The target is a lytic transglycosylase domain-containing protein from Campylobacterales. Its binding site is a mostly helical surface with adjoining loops, where hydrophobic side chains lie among charged ones.

Target sequence: MKPLILILVLFSFSFANATKEQIIANALKEEALNANIDKRLLYTLAKIESNFEPLIIAFTSKNKINIMGNNIDLRHLKYKDKFLIQIRSDAKTLEKIALYLLDKGFNIDIGLMQINSINFTKEEIPYLFNPSYNIKKAIKVLKTCKSKFNSLKQSIECYNKGNRLGVRYDYYANFTRHFIRDFGGVR

Starting minibinder, 88 residues: SDFIRQEKEDADELTRIILFLYRIVYENREKKNADDLFEMLLKALQAYIAARAGDSEKPEEEVKEEAKKEVEEIKKKMIEAGMLSEDD

Predicted starting complex, target first:
Amino acid sequence: MKPLILILVLFSFSFANATKEQIIANALKEEALNANIDKRLLYTLAKIESNFEPLIIAFTSKNKINIMGNNIDLRHLKYKDKFLIQIRSDAKTLEKIALYLLDKGFNIDIGLMQINSINFTKEEIPYLFNPSYNIKKAIKVLKTCKSKFNSLKQSIECYNKGNRLGVRYDYYANFTRHFIRDFGGVR
Amino acid sequence: SDFIRQEKEDADELTRIILFLYRIVYENREKKNADDLFEMLLKALQAYIAARAGDSEKPEEEVKEEAKKEVEEIKKKMIEAGMLSEDD
């Protein structure tokens, strides 16, 4: 009786701390199962694309961008003659920013899996900040890539084609390094 | 992270062997055969996971035995590439 009570107390305490991380973890597992894709693969993609941030927009620009508003985290990373620009905010604010950037002709990446604007419609933007919906879009992109290429390396690199700053690093090598560090076994 | 820990705890022995071999190929990634061996190991893992998830009508022991044969072929190639010894 006492060991069971202790287990229930620890379990209840764990649920009280369950947040965005647990929602994302469950979405990765569920969507991987539904699509018959390795959940470790999807986990690694989420990690390298957004570091598990569902409330983010990223794009490149030749010039710095100034977007004013409360609760907007705007970051510029200079890379050669361009900036990688990242915007974090609440979902409603990010929806407005995404529409603005598309109207200005930017190619943007949205959410947990960094879905590129060639792979969504404007009507879909509100849903792209939801982890499960974003993962489903990513799986569609990944399956399209797998239909075009016979190798995993080429499929992973195909997924990366929306990243305007990726030309200088080996995306597959970065994917592999993270996958092995997280899931690689020891003898 | 809880995700990583739980996935390591839930992995069966054959999955753990495949992931271990993948680490060895990564440690030897500068060798010219490494990319091909990465491909073979990840394809073997994906096929094994898919077969166990119910995409196979075969008994579980048959699914495991087929995966073991594929892993042994990969180990032979790793030995030929100097990434494993025959005692590994």

Every structure here is a model, and each verdict on binding comes from computation rather than experiment. Each variant is made from, and compared with, the template: the best design so far.

## Variant 1

Q: Binder Leu42, in helix 3, rests against target Leu152 and Phe179, while binder Asp55, in a loop, hydrogen-bonds to target Asn36. What does Leu42Phe + Asp55Asn do?

A: It is predicted to improve binding greatly and becomes the template. Phe42 meets target Leu41 and Leu152, and Asn55 lies against Asn36. Hydrogen bonds appear from binder Leu19 and Gln46 to target Gly185 and Asp38, respectively. The larger ring may fill the hydrophobic patch better, though either mutation could be responsible.

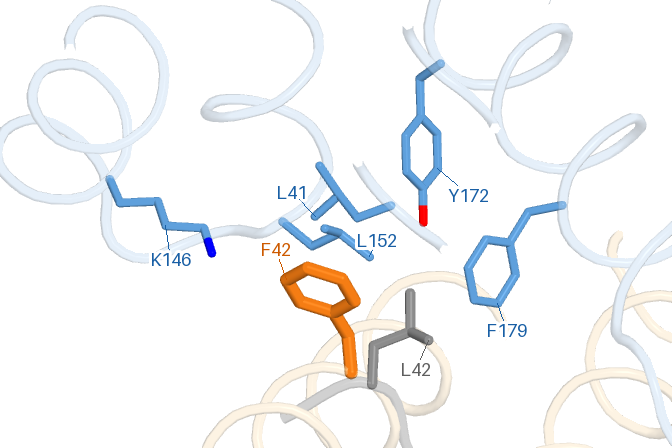
Leu42Phe, with the old side chain gray, the new one orange, and target residues including Leu41, Leu152 and Phe179 blue. Each close-up shows one of several predicted models, with close polar atoms joined by dashes; the discussion ignores those that don't recur across predictions.

## Variant 2

Q: In binder helix 3, Phe42 touches target Leu41 and Leu152, and Gln46 hydrogen-bonds to target Asp38. How does Phe42Glu + Gln46His fare?

A: The pair is predicted to impair binding severely. Glu42 forms a salt bridge with target Lys146 but leaves Leu41, and His46 trades Asp38 for target Asn36. The salt bridge probably cannot repay the cost of putting a charge on a hydrophobic patch, although His46 may contribute.

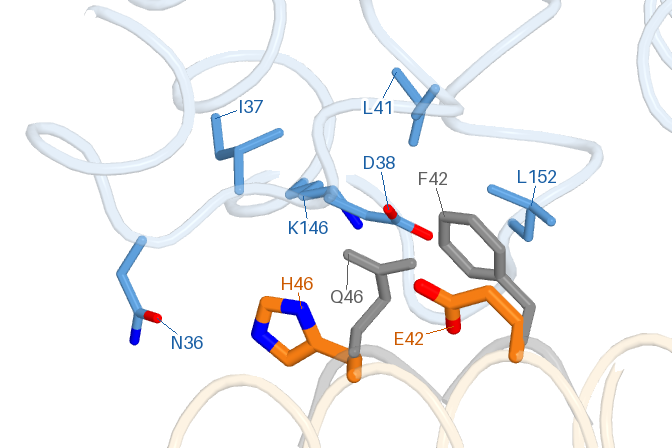
Phe42Glu + Gln46His with target Asn36, Asp38, Leu41, Lys146 and Leu152.

## Variant 3

Q: Binder Leu19, in helix 2, contacts target Arg40 and Phe179 and shares a backbone hydrogen bond with target Gly185. What follows from Leu19Ile?

A: This mutation is predicted to impair binding sharply. Ile19 keeps Arg40 and reaches target Phe183 and Gly184, but loses Phe179 and the backbone bond. Binder Phe20 and Arg23 also lose contacts with Gly185. Isoleucine branches nearer the backbone than leucine, which may unsettle the fit against this target loop.

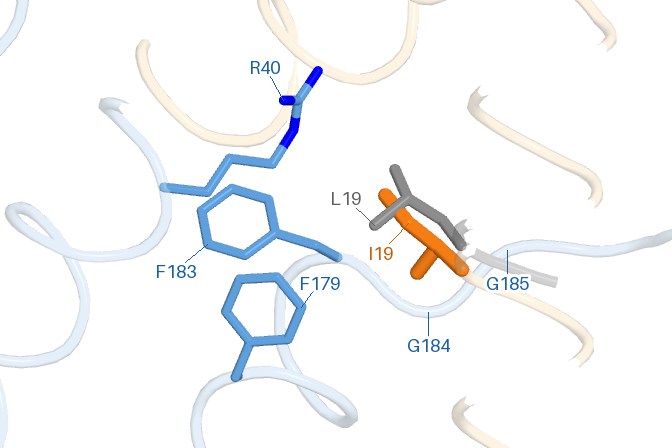
Leu19Ile with target Arg40, Phe179, Phe183, Gly184 and Gly185.

## Variant 4

Q: Binder Tyr22, in helix 2, lies against target Phe179 and Ile180. What is the effect of Tyr22Met?

A: Methionine is predicted to improve binding greatly, and it joins the template. Met22 touches only Phe179, which binder Phe42 now reaches too. A slim, flexible side chain may let the hydrophobic residues settle together more closely than a rigid ring allows.

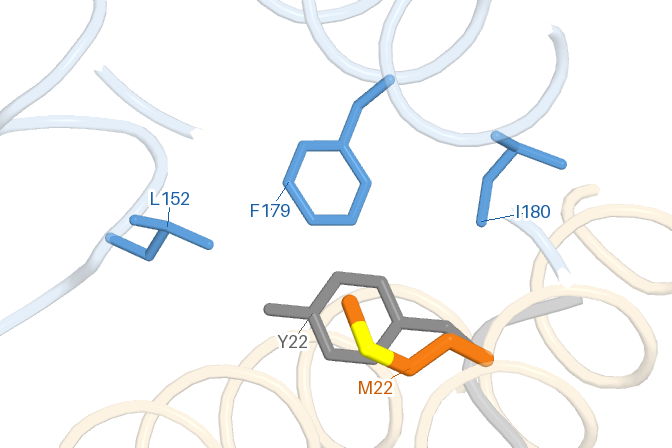
Tyr22Met beside target Leu152, Phe179 and Ile180.

## Variant 5

Q: Binder Glu7, in helix 1, forms salt bridges with target Lys39 and Arg40 and touches Phe183. Binder Phe42 contacts target Leu41, Leu152 and Phe179. What about Glu7Tyr + Phe42Ile?

A: Together they are predicted to impair binding. Tyr7 gives up the salt bridges and lies across target Lys29, Lys39 and Phe183, all of which binder Phe3 loses. Ile42 retains only Leu152. Lost charge pairing, competition with Phe3 and thinner packing could each matter.

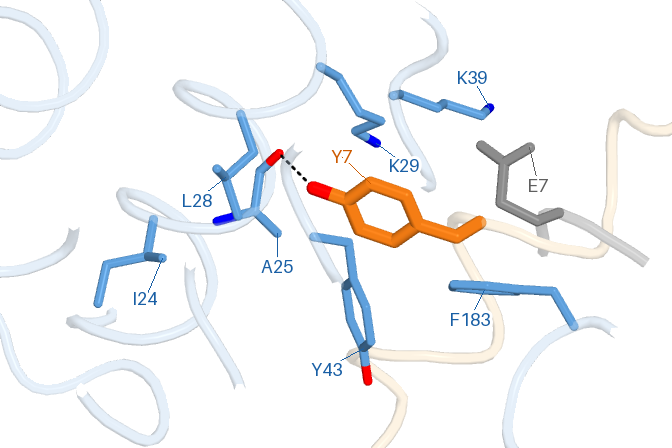
Glu7Tyr among target Ala25, Lys29, Lys39, Tyr43 and Phe183.

## Variant 6

Q: Binder Gln46 hydrogen-bonds to both the side chain and the backbone of target Asp38. How does Gln46Glu compare?

A: It is predicted to preserve binding, and the template stays. Glu46 leaves Asp38 for a salt bridge with target Lys146, so one polar interaction plausibly offsets the other.

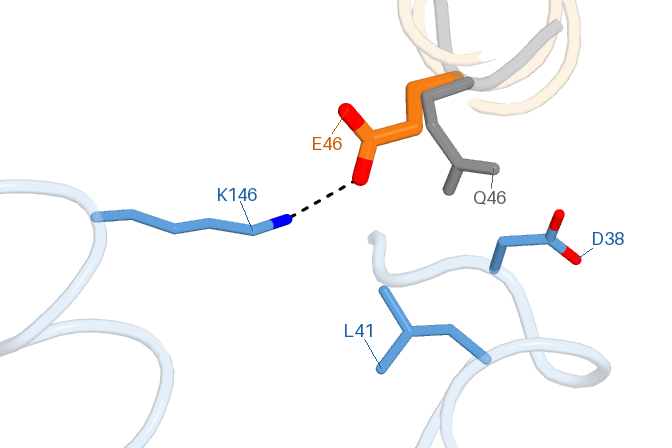
Gln46Glu with target Asp38, Leu41 and Lys146.

## Variant 7

Q: Binder Tyr26, in helix 2, covers target Thr176, Arg177 and Ile180. What happens with Tyr26Val?

A: Predicted binding is about the same, so the template keeps tyrosine. Val26 still touches Thr176 and Ile180, suggesting that a small hydrophobic side chain supplies what is needed here.

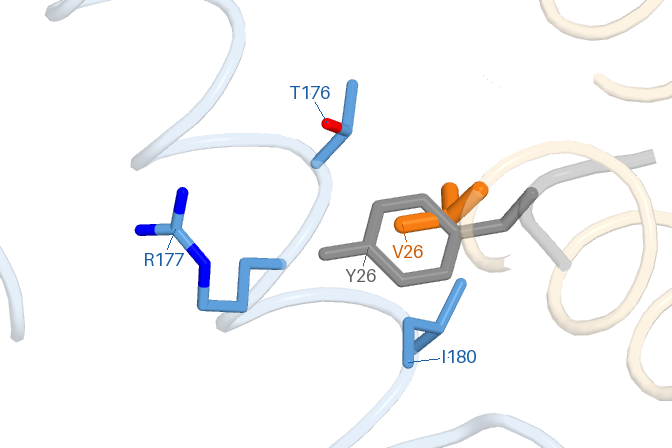
Tyr26Val facing target Thr176, Arg177 and Ile180.

## Variant 8

Q: Binder Phe3, in helix 1, nestles among target Ala25, Lys29, Lys39, Tyr43 and Phe183. Binder Asn55 hydrogen-bonds to target Asn36. What does Phe3Glu + Asn55Glu do?

A: It is predicted to impair binding heavily. Glu3 only grazes target Glu21 and Ala25, Glu55 scarcely reaches Asn36, and binder Ile4 leaves target Asp182 and Phe183. Replacing the ring with a charge likely removes an anchor for helix 1, though the two mutations are not separated.

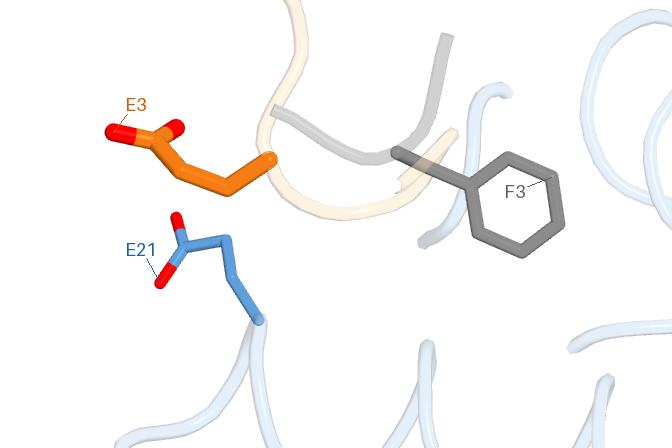
Phe3Glu near target Glu21, with the old binder laid onto the new pose.

## Variant 9

Q: Binder Phe3 occupies that same pocket, while binder Arg23, in helix 2, hydrogen-bonds to the target backbone at Ile180, Gly184 and Gly185. How does Phe3Val + Arg23Thr fare?

A: This combination is predicted to impair binding. Val3 touches target Glu21, Ala25 and Tyr43 but loses both lysines and Phe183. Of the backbone bonds, Thr23 keeps only the one to Gly185. Shorter reach at either position may explain the result.

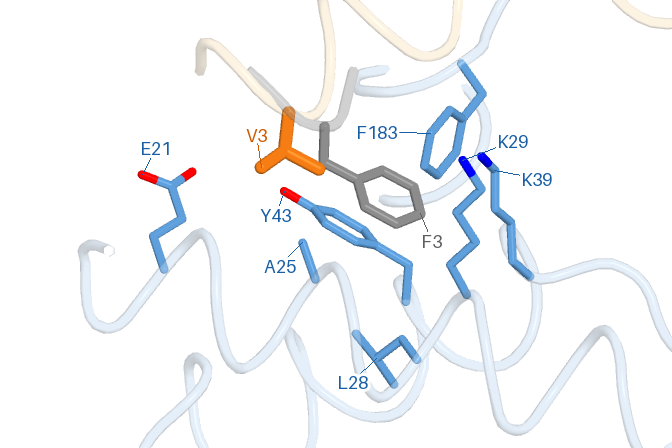
Phe3Val with target Glu21, Ala25, Lys29, Lys39, Tyr43 and Phe183.

## Variant 10

Q: Binder Met22 leans on target Phe179. What comes of Met22Phe?

A: Phenylalanine is predicted to impair binding. It contacts target Ile180 in place of Phe179, and binder Gln46 loses a hydrogen bond to target Asp38. With both tyrosine and phenylalanine behind methionine, this spot seems to suit a flexible chain better than a ring.

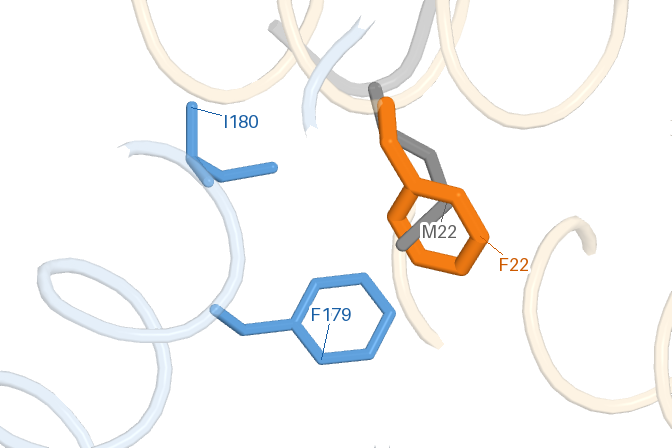
Met22Phe beside target Phe179 and Ile180.

## Variant 11

Q: Binder Phe42 spans target Leu41, Leu152 and Phe179, and its neighbor Lys43 hydrogen-bonds to the backbone of target Asn150. What does Phe42Ile + Lys43Arg bring?

A: The pair is predicted to impair binding. Ile42 holds only Leu152, Arg43 just brushes Asn150, and binder Gln46 parts from target Asp38. Both variants containing Ile42 fall behind, which suggests that the ring matters, though neither tests it alone.

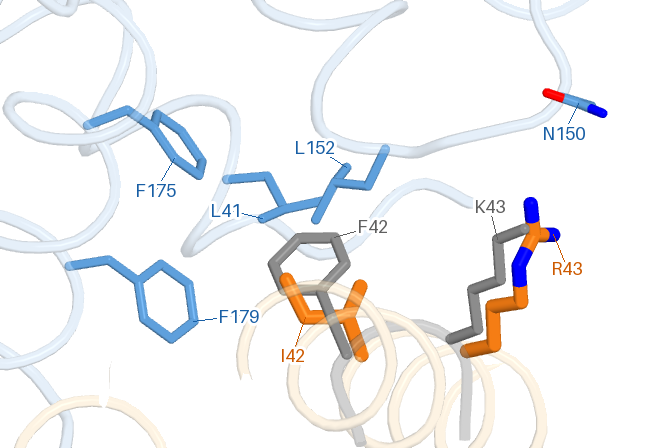
Phe42Ile + Lys43Arg with target Leu41, Asn150, Leu152 and Phe179.

## Variant 12

Q: Binder Lys43 donates a hydrogen bond to the backbone of target Asn150. What is the effect of Lys43Asn?

A: It is predicted to leave binding much as it is, and is not adopted. Asn43 loses the bond and makes only glancing contact with target Leu152, so that bond probably contributes little.

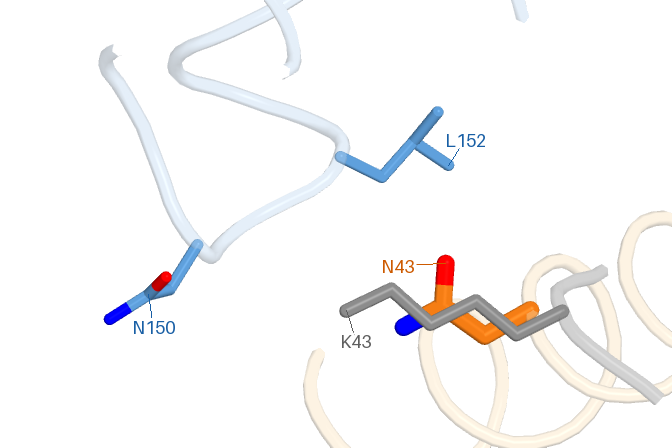
Lys43Asn near target Asn150 and Leu152.

## Variant 13

Q: Binder Glu7 pairs with target Lys39 and Arg40, while binder Leu45, in helix 3, skims target Asp38 and Arg40. How does Glu7Asp + Leu45Lys compare?

A: Binding is predicted to hold steady, and the template is unchanged. Asp7 keeps both salt bridges. Lys45 pairs with Asp38 but sits near the positive Arg40, and binder Gln46 loses its hold on Asp38. These gains and losses may cancel.

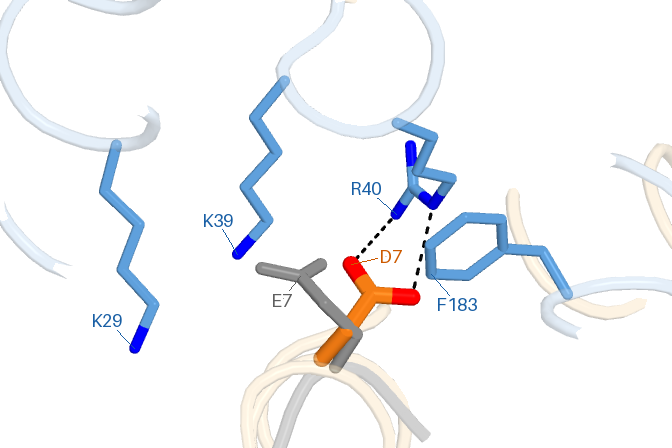
Glu7Asp with target Lys29, Lys39, Arg40 and Phe183.

## Variant 14

Q: Binder Phe38, in helix 3, touches target Leu152, Thr176 and Ile180. What happens with Phe38Leu?

A: Leucine is predicted to preserve binding, and the template stays. Leu38 keeps only Thr176, while binder Glu39 gains a hydrogen bond to the backbone of target Lys153. A ring appears to be optional here.

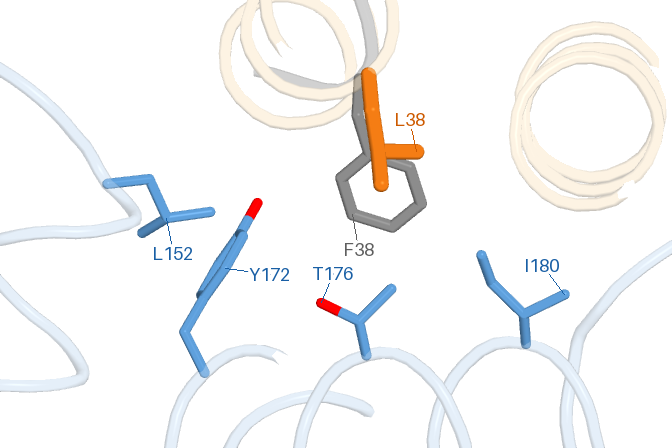
Phe38Leu among target Leu152, Tyr172, Thr176 and Ile180.

## Variant 15

Q: Binder Ile4, in helix 1, contacts target Tyr43, Asp182 and Phe183. Binder Glu39, in helix 3, rests on target Ser151 and Leu152 and hydrogen-bonds to the latter's backbone. What about Ile4Val + Glu39Lys?

A: These mutations are predicted to impair binding. Val4 keeps the same partners, whereas the binder's new Lys39 loses the backbone bond and lies against target Lys153. Charge reversal is the likelier cause, since lysine's side chain cannot accept a hydrogen bond and now neighbors another positive charge.

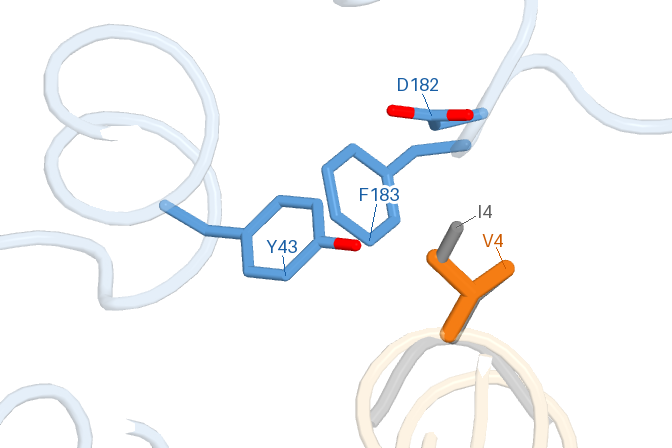
Ile4Val with target Tyr43, Asp182 and Phe183.

## Variant 16

Q: Binder Arg23 bonds to the target backbone at Ile180, Gly184 and Gly185, and binder Ala53, in helix 3, hardly reaches target Asn36. What does Arg23Ala + Ala53Leu do?

A: Little change in binding is predicted, and neither mutation is kept. Ala23 loses the hydrogen bonds but touches Gly184, while Leu53 settles against Asn36. Either the arginine's bonds are worth less than they appear, or the new packing compensates.

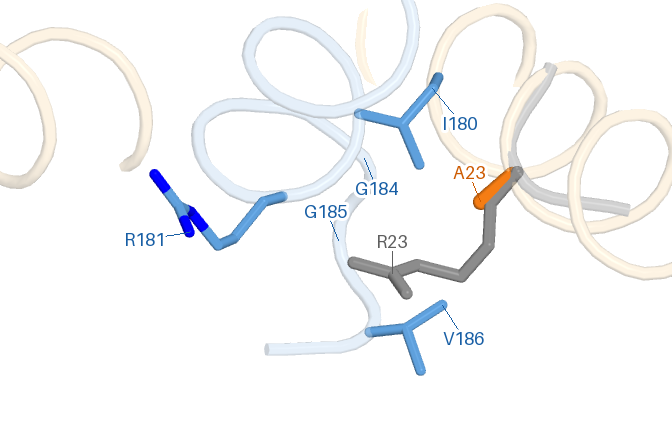
Arg23Ala beside target Ile180, Gly184 and Gly185.

## Variant 17

Q: Binder Glu39 engages target Ser151 and Leu152, and binder Ile49, also in helix 3, lightly brushes target Arg40. How does Glu39Asp + Ile49Ser fare?

A: It is predicted to improve binding and becomes the template. Asp39 keeps the Ser151 contact and the bond to the Leu152 backbone, and Ser49 hydrogen-bonds to Arg40. Binder Asn55 gains a bond to the backbone of target Leu33, while binder Gln46 leaves target Asp38. A polar partner may suit Arg40 better, or the shorter acid may fit more snugly.

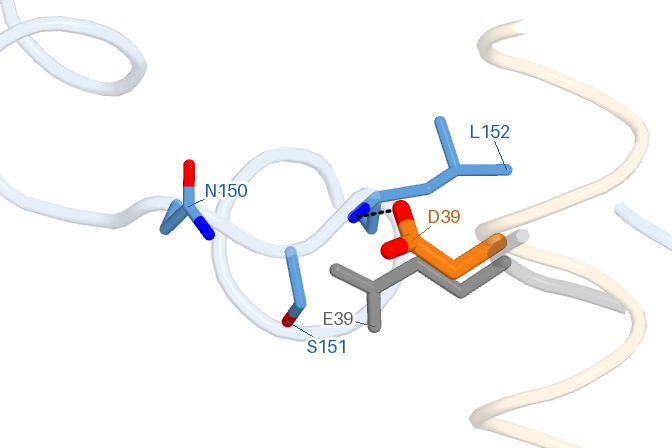
Glu39Asp with target Asn150, Ser151 and Leu152.

## Variant 18

Q: Binder Ile4 still sits against target Tyr43, Asp182 and Phe183. What does Ile4Val do alone?

A: It is predicted to preserve binding, and the template keeps isoleucine. Val4 has the same partners, so the extra methyl group seems dispensable. This points to Glu39Lys as the source of the loss in variant 15.

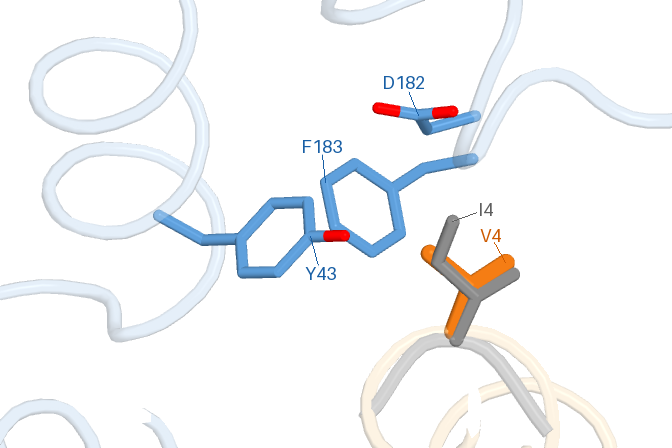
Ile4Val against target Tyr43, Asp182 and Phe183.

## What the target wants

The best design overall is variant 17, carrying Tyr22Met + Glu39Asp + Leu42Phe + Ile49Ser + Asp55Asn. Together these mutations are predicted to improve binding greatly over the start, and the interface is modelled with confidence.

Final sequence: SDFIRQEKEDADELTRIILFLMRIVYENREKKNADDLFDMLFKALQAYSAARAGNSEKPEEEVKEEAKKEVEEIKKKMIEAGMLSEDD

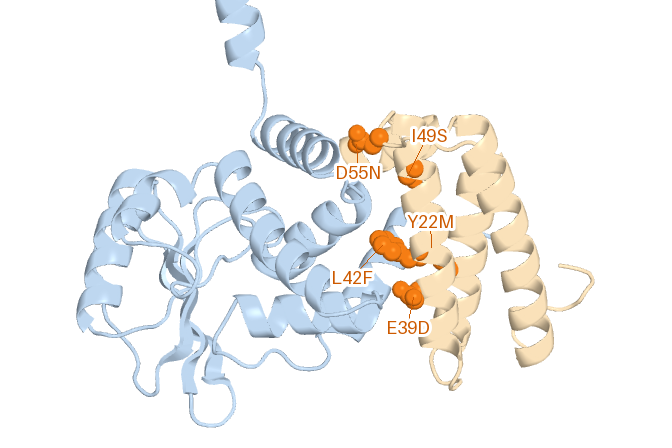
The final complex, with the target pale blue, the binder pale orange, and side chains that differ from the start as orange spheres.

The predictions favor a hydrophobic center of the right shape around target Phe179: leucine at binder position 19, flexible methionine at 22, and phenylalanine at 42, which also reaches target Leu41 and Leu152. Binder Phe3 appears to form another anchor beside target Tyr43 and Phe183, although the evidence for both rings comes from paired mutations. Smaller hydrophobic residues are tolerated at binder positions 4, 26 and 38.

Around this center, the favored designs have an acid at binder position 7 for target Lys39 and Arg40, an acid at 39 for the backbone of target Leu152, and a small polar residue at 49 for Arg40. Binder positions 43 and 46 accept some polar alternatives. The predictions argue against isoleucine at binder position 19 and rings at 22 and, less directly, against a positive charge at 39 and acidic or smaller side chains at 3 and 42.